Client: My target is the type IV secretion protein Rhs from Enterobacterales: MDGNKQSAPAIKEGSLRLITLGEIAMAKRVFGNSIAYNRVWIHCDSYLPFGMQNPDYAMTPNGELWFREKMYRPDFSSITVRTEMKWIFIHELGHVWQHQTGQWVRLRGTFSWAANYTYDLDKKIN

My starting binder is this nanobody: QVQLVESGGGLVQAGGSLRLSCVVSGSISSNYLMGWYRQAPGKQRELVAAIKSSGSTSYVDSVKGRFTISKDNAKKTVYLQMNSLKPEDTADYFCNLRSYGWDYNEVWGQGTQVTVSS

Where do they meet?

Consultant: Numbering each chain sequentially, without an antibody scheme, the site spans target strands carrying Leu16, Trp41, His43 and Trp66, and loops carrying Asp45, Tyr47 and Glu64. The binder's Leu33, Leu47 and Ala50 gather around target Trp41, while its Lys52 and Arg98 form salt bridges with target Asp45 and Glu64. All structures and outcomes here are computed predictions, with nothing measured in an assay.

Client: The first round is p.Ala50Tyr with p.Tyr104Asn. In the binder, Ala50 in CDR2 touches target Trp41, and Tyr104 in CDR3 touches target Asn62. Stronger binder, weaker binder, or no change?

Consultant: A far weaker binder, by prediction, so the start remains our reference, the best design so far. No reliable pose emerges. Tyrosine may crowd a space that fits alanine, but neither swap is tested alone.

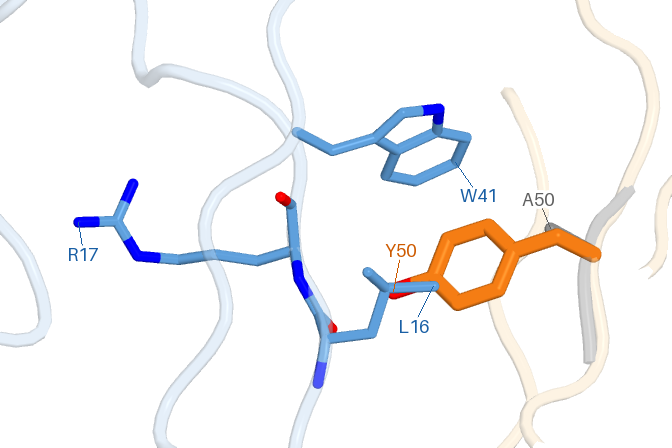
Binder p.Ala50Tyr on the earlier pose, old side chain gray and new orange, with target Leu16, Arg17 and Trp41 blue. The close-ups each come from a single predicted structure, whose polar contacts are dashed; the description keeps to bonds found in a majority of the models.

Client: In CDR2, Ser56 grazes target Gly14, Ser15 and Leu16, and Ser58 meets target Trp41. Weaker or stronger with p.Ser56His and p.Ser58Leu?

Consultant: Predicted stronger, and this becomes the reference. His56 lies against target Ser15 and Leu16, hydrogen bonding to the latter's backbone, while Leu58 covers target Leu16, Arg17 and Trp41. Together, the larger side chains probably bury strand surface the serines left open.

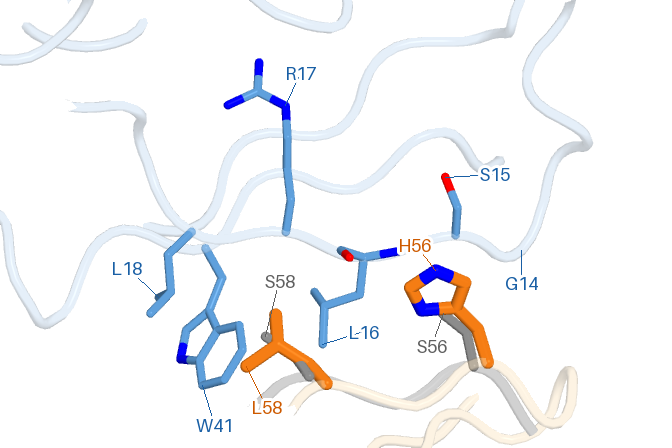
Binder p.Ser56His and p.Ser58Leu beside target Ser15, Leu16, Arg17 and Trp41.

Client: Next, p.His56Thr replaces that histidine, and p.Trp102Tyr changes a CDR3 ring resting on target Pro49. Keep or toss?

Consultant: Toss; predicted binding worsens sharply. The binder cannot be placed with confidence. Threonine may be too short to replace the histidine ring, though this round cannot separate the swaps.

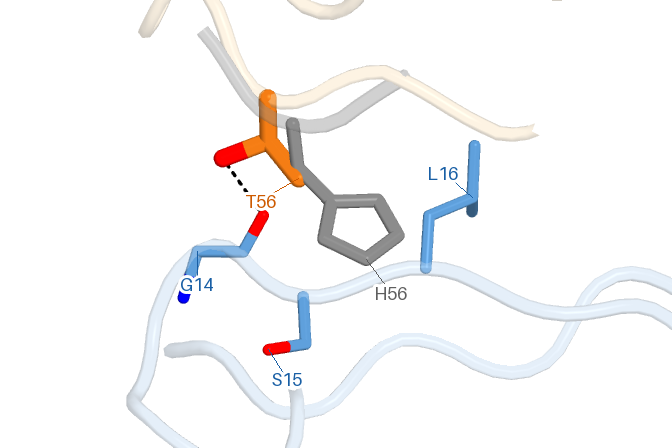
Binder p.His56Thr beside target Gly14, Ser15 and Leu16.

Client: Would p.Trp102Tyr with p.Asp103Gly be preferred over the reference? Trp102 has that proline contact, and Asp103 has no steady partner.

Consultant: No; they are predicted to bind about equally. Tyr102 still meets target Pro49, Gly103 makes no lasting contact, and binder Gly101 loses its backbone hydrogen bond to target Tyr47. Tyrosine seems tolerated, which casts suspicion on Thr56 in the previous round.

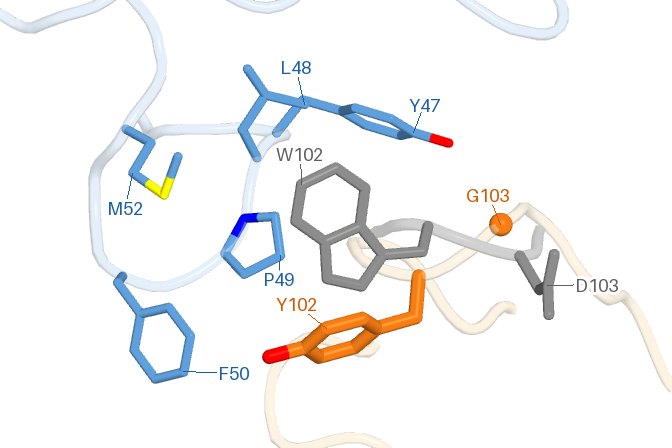
Binder p.Trp102Tyr and p.Asp103Gly near target Tyr47, Pro49 and Phe50.

Client: Tyr100 nestles among target His43, Tyr47, Glu64 and Trp66, hydrogen bonding to the glutamate, and Gly101 bonds to target Tyr47. How do p.Tyr100Phe and p.Gly101Met change binding?

Consultant: They erode predicted binding severely, leaving no trustworthy pose. Phenylalanine lacks the hydrogen-bonding hydroxyl, and methionine restricts the backbone more than glycine does. Either could be responsible.

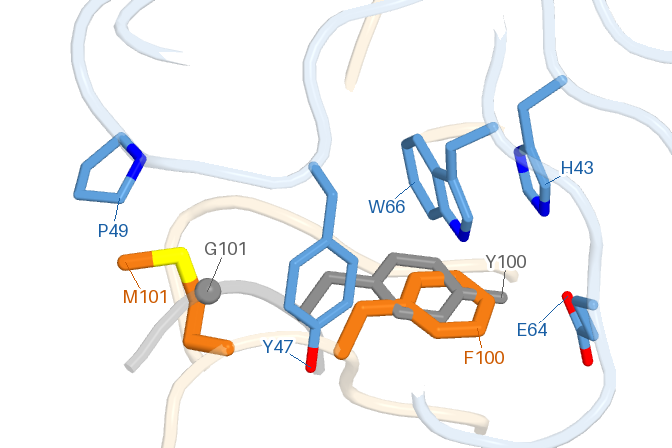
Binder p.Tyr100Phe and p.Gly101Met among target His43, Tyr47, Glu64 and Trp66.

Client: Now p.Tyr100Phe, p.Gly101Ser and p.Tyr104Arg alter those same two residues, plus the ring on target Asn62. Stronger, weaker or unchanged?

Consultant: Much weaker in the model, with no dependable placement. The smaller serine brings no rescue, although the missing hydroxyl or the added charge could be the problem.

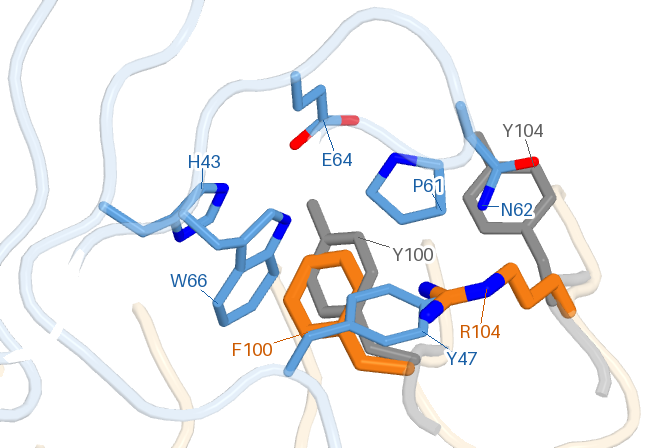
Binder p.Tyr100Phe and p.Tyr104Arg on the earlier pose, near target Asn62, Glu64 and Trp66.

Client: Weaker or stronger with p.Ala50Tyr, p.Tyr100Thr and p.Tyr104Gly? Ala50 now just brushes target Leu16 and Trp41, while the tyrosines meet the target's aromatic cluster and Asn62.

Consultant: Predicted far weaker, and too uncertain in pose to assign contacts. Removing two rings plausibly strips away CDR3 packing, and bulk at position 50 may add a clash.

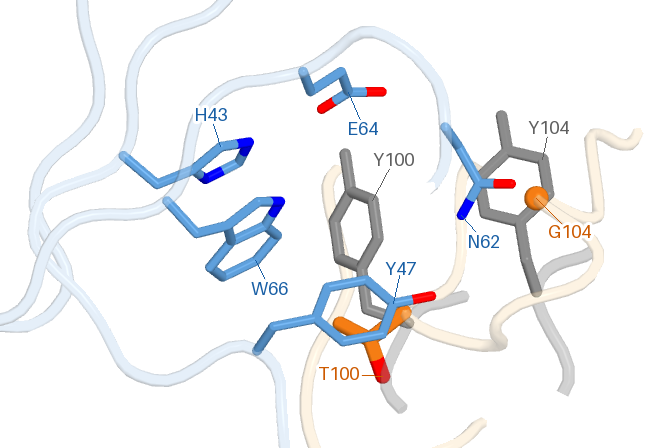
Binder p.Tyr100Thr and p.Tyr104Gly on the earlier pose, near target Tyr47, Asn62 and Glu64.

Client: Ser99 in CDR3 has no stable contact, and Trp102 leans on target Pro49. Keep or toss p.Ser99Gln with p.Trp102Tyr?

Consultant: Either; expected binding is about the same, so the reference stays. Neither new residue holds a steady contact, suggesting that the proline contact contributes little.

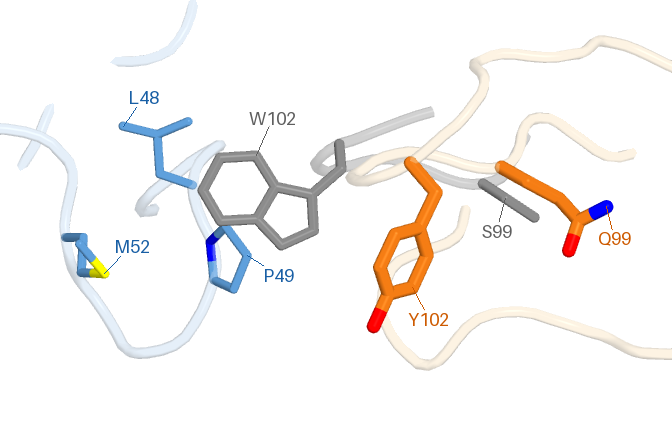
Binder p.Ser99Gln and p.Trp102Tyr with target Leu48, Pro49 and Met52.

Client: Asn31 in CDR1 hydrogen bonds to the backbone of target Ser46 and touches target Trp66. Would p.Asn31Ile, with p.Trp102Leu at the proline contact, beat the reference?

Consultant: No, the reference is predicted to bind far better. The variant finds no convincing pose. Isoleucine's side chain cannot hydrogen bond, which may explain it, or position 102 may need an aromatic ring.

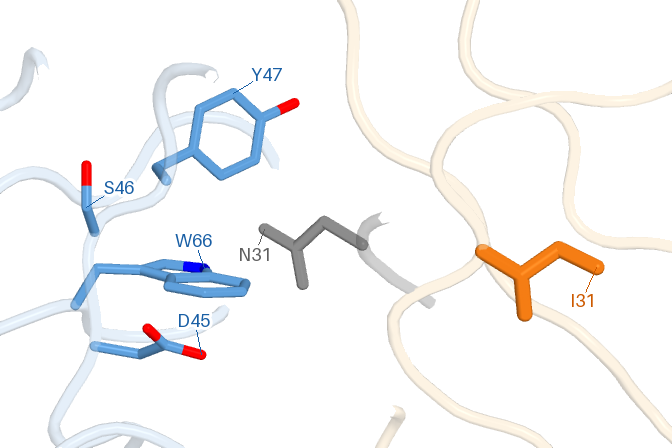
Binder p.Asn31Ile on the earlier pose, near target Ser46 and Trp66.

Client: Leu33 in CDR1 sits against target Leu16 and Trp41, while Ser99 lacks a partner. What do p.Leu33Val and p.Ser99Gln do?

Consultant: They boost predicted binding, and both enter the reference. Val33 keeps both contacts, and Gln99 stays unengaged. Binder Leu58 gains target Leu18 and binder Arg98 gains target Trp41, though Gly101 loses its hydrogen bond. Since Gln99 appeared in a neutral round, the smaller valine is the likelier cause, perhaps letting its neighbours settle closer.

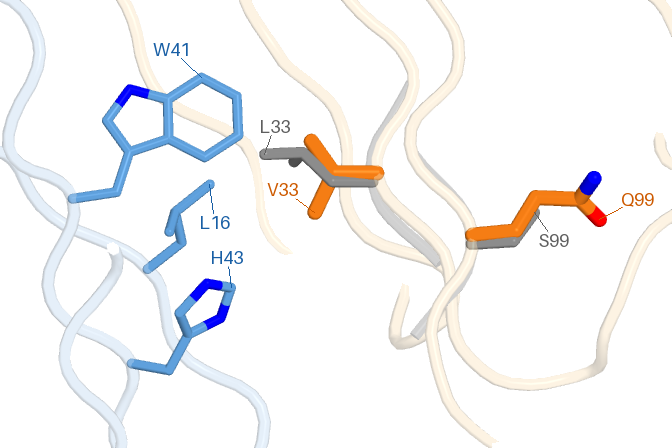
Binder p.Leu33Val and p.Ser99Gln with target Leu16, Trp41 and His43.

Client: Take p.Asn31Leu, p.Val33Phe and p.Gly101Phe. Val33 has those two contacts, Asn31 now skims target Ser46, Tyr47 and Trp66, and Gly101 skims target Tyr47 and Pro49. Stronger, weaker or no change?

Consultant: Far weaker, as computed. Yet Leu31 meets target Trp66, Phe33 adds target His43, and Phe101 covers target Tyr47 through Pro49. Other contacts shift, with binder Ala50 leaving target Trp41 and binder Leu58 leaving target Arg17. The added bulk may disturb the fit more than its contacts repay.

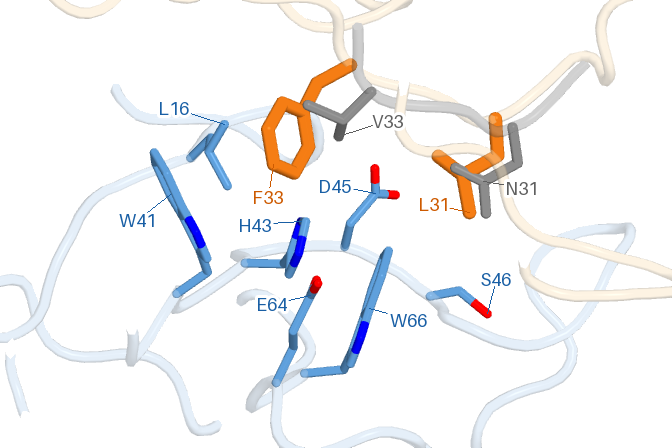
Binder p.Val33Phe and p.Asn31Leu near target Leu16, Trp41, His43 and Trp66.

Client: His56 and Leu58 together line the target strand from Ser15 to Leu18. Weaker or stronger with p.His56Ser and p.Leu58Gly?

Consultant: Weaker, the prediction says. The binder adopts a different pose, with Ser56 just grazing target Met52, and Gly58 grazing target Phe50 and Met52. The larger pair probably holds CDR2 on the strand.

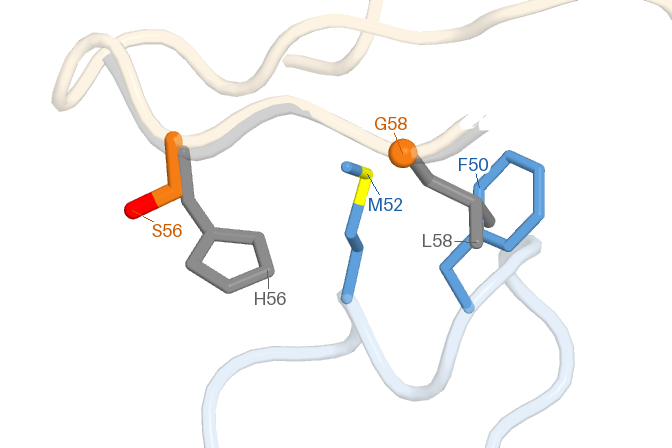
Binder p.Leu58Gly and p.His56Ser near target Phe50 and Met52, with the old binder overlaid on the new pose.

Client: Lys52 in CDR2 touches target Gly14, hydrogen bonds to target His43 and pairs with target Asp45. His56 rests on target Ser15 and Leu16. Keep or toss p.Lys52Arg with p.His56Ser?

Consultant: Toss; modelled binding falls steeply. Arg52 keeps the salt bridge and reaches target Leu16 and Trp66, but lacks the histidine bond. Ser56 bonds to the backbone of target Leu16 without packing against that residue. Charge alone may be insufficient at position 52, though either swap could be to blame.

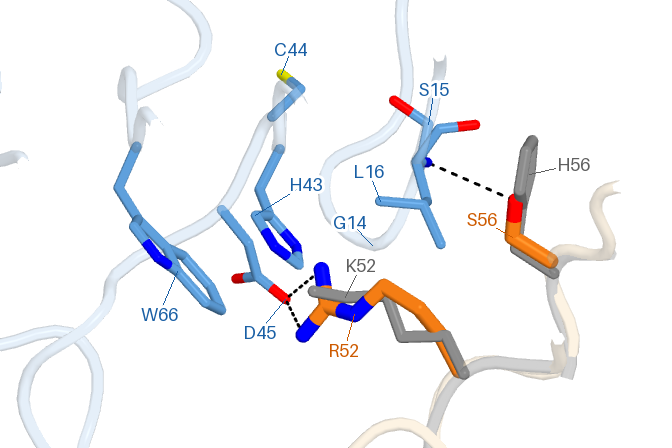
Binder p.Lys52Arg and p.His56Ser near target Leu16, His43 and Asp45.

Client: In CDR3, Arg98 contacts target Trp41 and Glu64, Asp103 is unengaged, and Tyr104 meets target Asn62. Would p.Arg98Lys, p.Asp103Gly and p.Tyr104Phe be preferred?

Consultant: Yes, this is predicted to bind better and becomes the reference. Lys98 retains the packing and salt bridge, Gly103 brushes target Tyr47, and Phe104 stays on target Asn62, so that hydroxyl looks dispensable. Binder Lys52 gains target Ser15 and Leu16. The binder may seat more snugly, but no single swap can claim the credit.

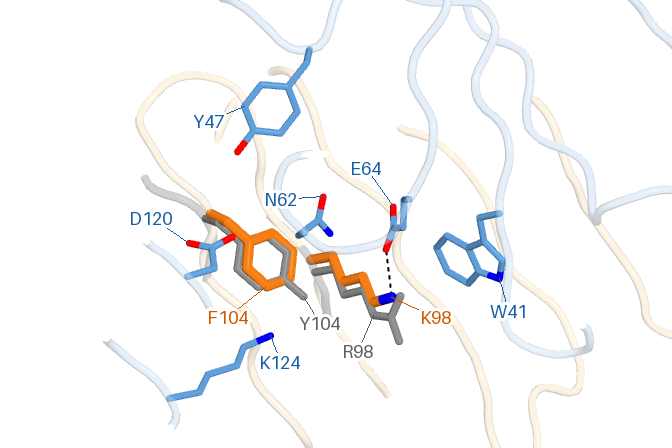
Binder p.Arg98Lys and p.Tyr104Phe near target Trp41, Asn62 and Glu64.

Client: Lys52, His56 and Leu58 now cover target Gly14 through Leu18, with the lysine also holding target His43 and Asp45. How do p.Lys52His, p.His56Asn and p.Leu58Ile affect binding?

Consultant: They greatly reduce expected binding, and no clear pose remains. Histidine is shorter than lysine and mostly neutral, so it probably forfeits the salt bridge, while the other swaps may loosen the strand packing.

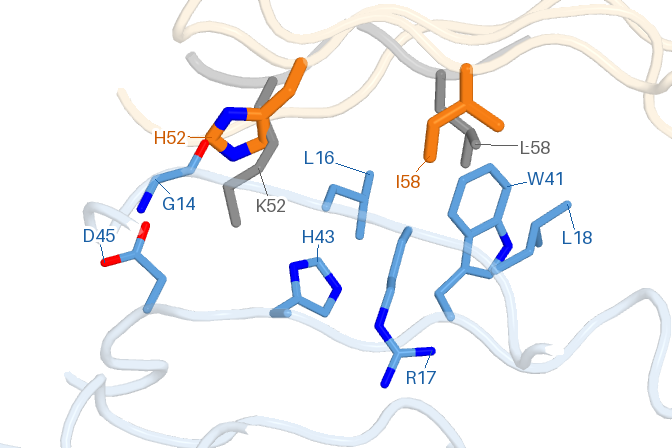
Binder p.Lys52His and p.Leu58Ile near target Leu16, Leu18, His43 and Asp45.

Client: His56 grips target Ser15 and Leu16, while Glu106 in CDR3 has no regular contact. Is p.His56Val with p.Glu106Trp stronger, weaker or unchanged?

Consultant: Much weaker by prediction, without a credible pose. Valine offers neither a ring nor a polar group, and branches near the backbone like threonine. Trp106 might also disturb its own loop.

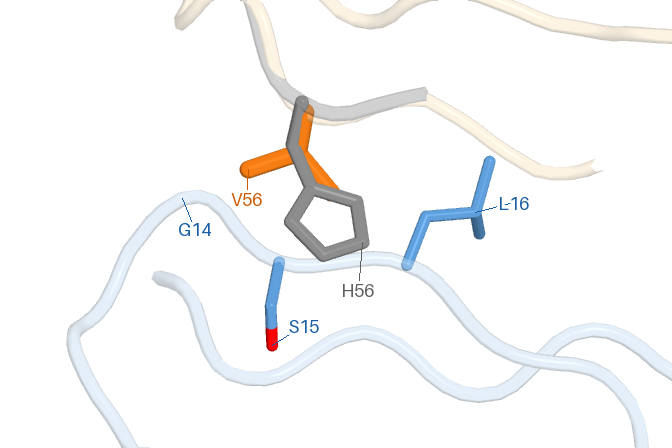
Binder p.His56Val on the earlier pose, beside target Gly14, Ser15 and Leu16.

Client: Which design comes out best?

Consultant: The one carrying p.Leu33Val, p.Ser56His, p.Ser58Leu, p.Arg98Lys, p.Ser99Gln, p.Asp103Gly and p.Tyr104Phe. It has a confidently modelled interface and is predicted to bind far better than the start: QVQLVESGGGLVQAGGSLRLSCVVSGSISSNYVMGWYRQAPGKQRELVAAIKSSGHTLYVDSVKGRFTISKDNAKKTVYLQMNSLKPEDTADYFCNLKQYGWGFNEVWGQGTQVTVSS

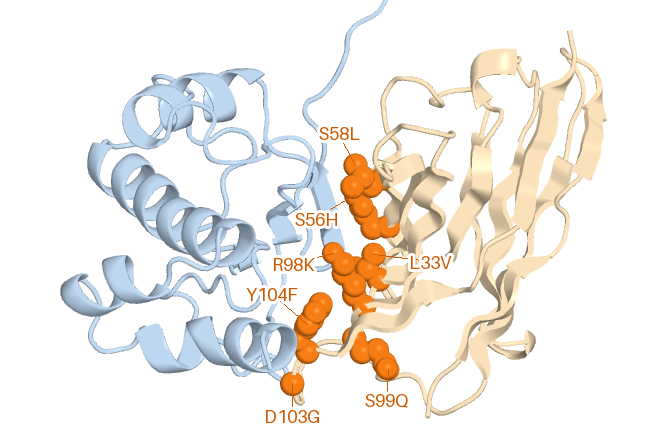
The final complex, target pale blue and binder pale orange, with side chains changed from the start as orange spheres.

Client: So what does this target want?

Consultant: The predictions favor covering the target strand from Gly14 to Leu18, with binder His56 supplying a ring and a hydrogen bond, and Leu58 a hydrophobic surface. Against target Trp41, they favor compact Val33 and Ala50. Binder lysines at 52 and 98 answer target Asp45 and Glu64. They also favor keeping the binder's Tyr100 with its hydroxyl, flexible Gly101, polar Asn31 and aromatic rings at 102 and 104, while positions 99 and 103 seem permissive.

They argue against bulk at 33, 50 or 101, shrinking 56 and 58, and replacing Lys52 or Tyr100. Because every round combines swaps, each of these preferences remains an inference.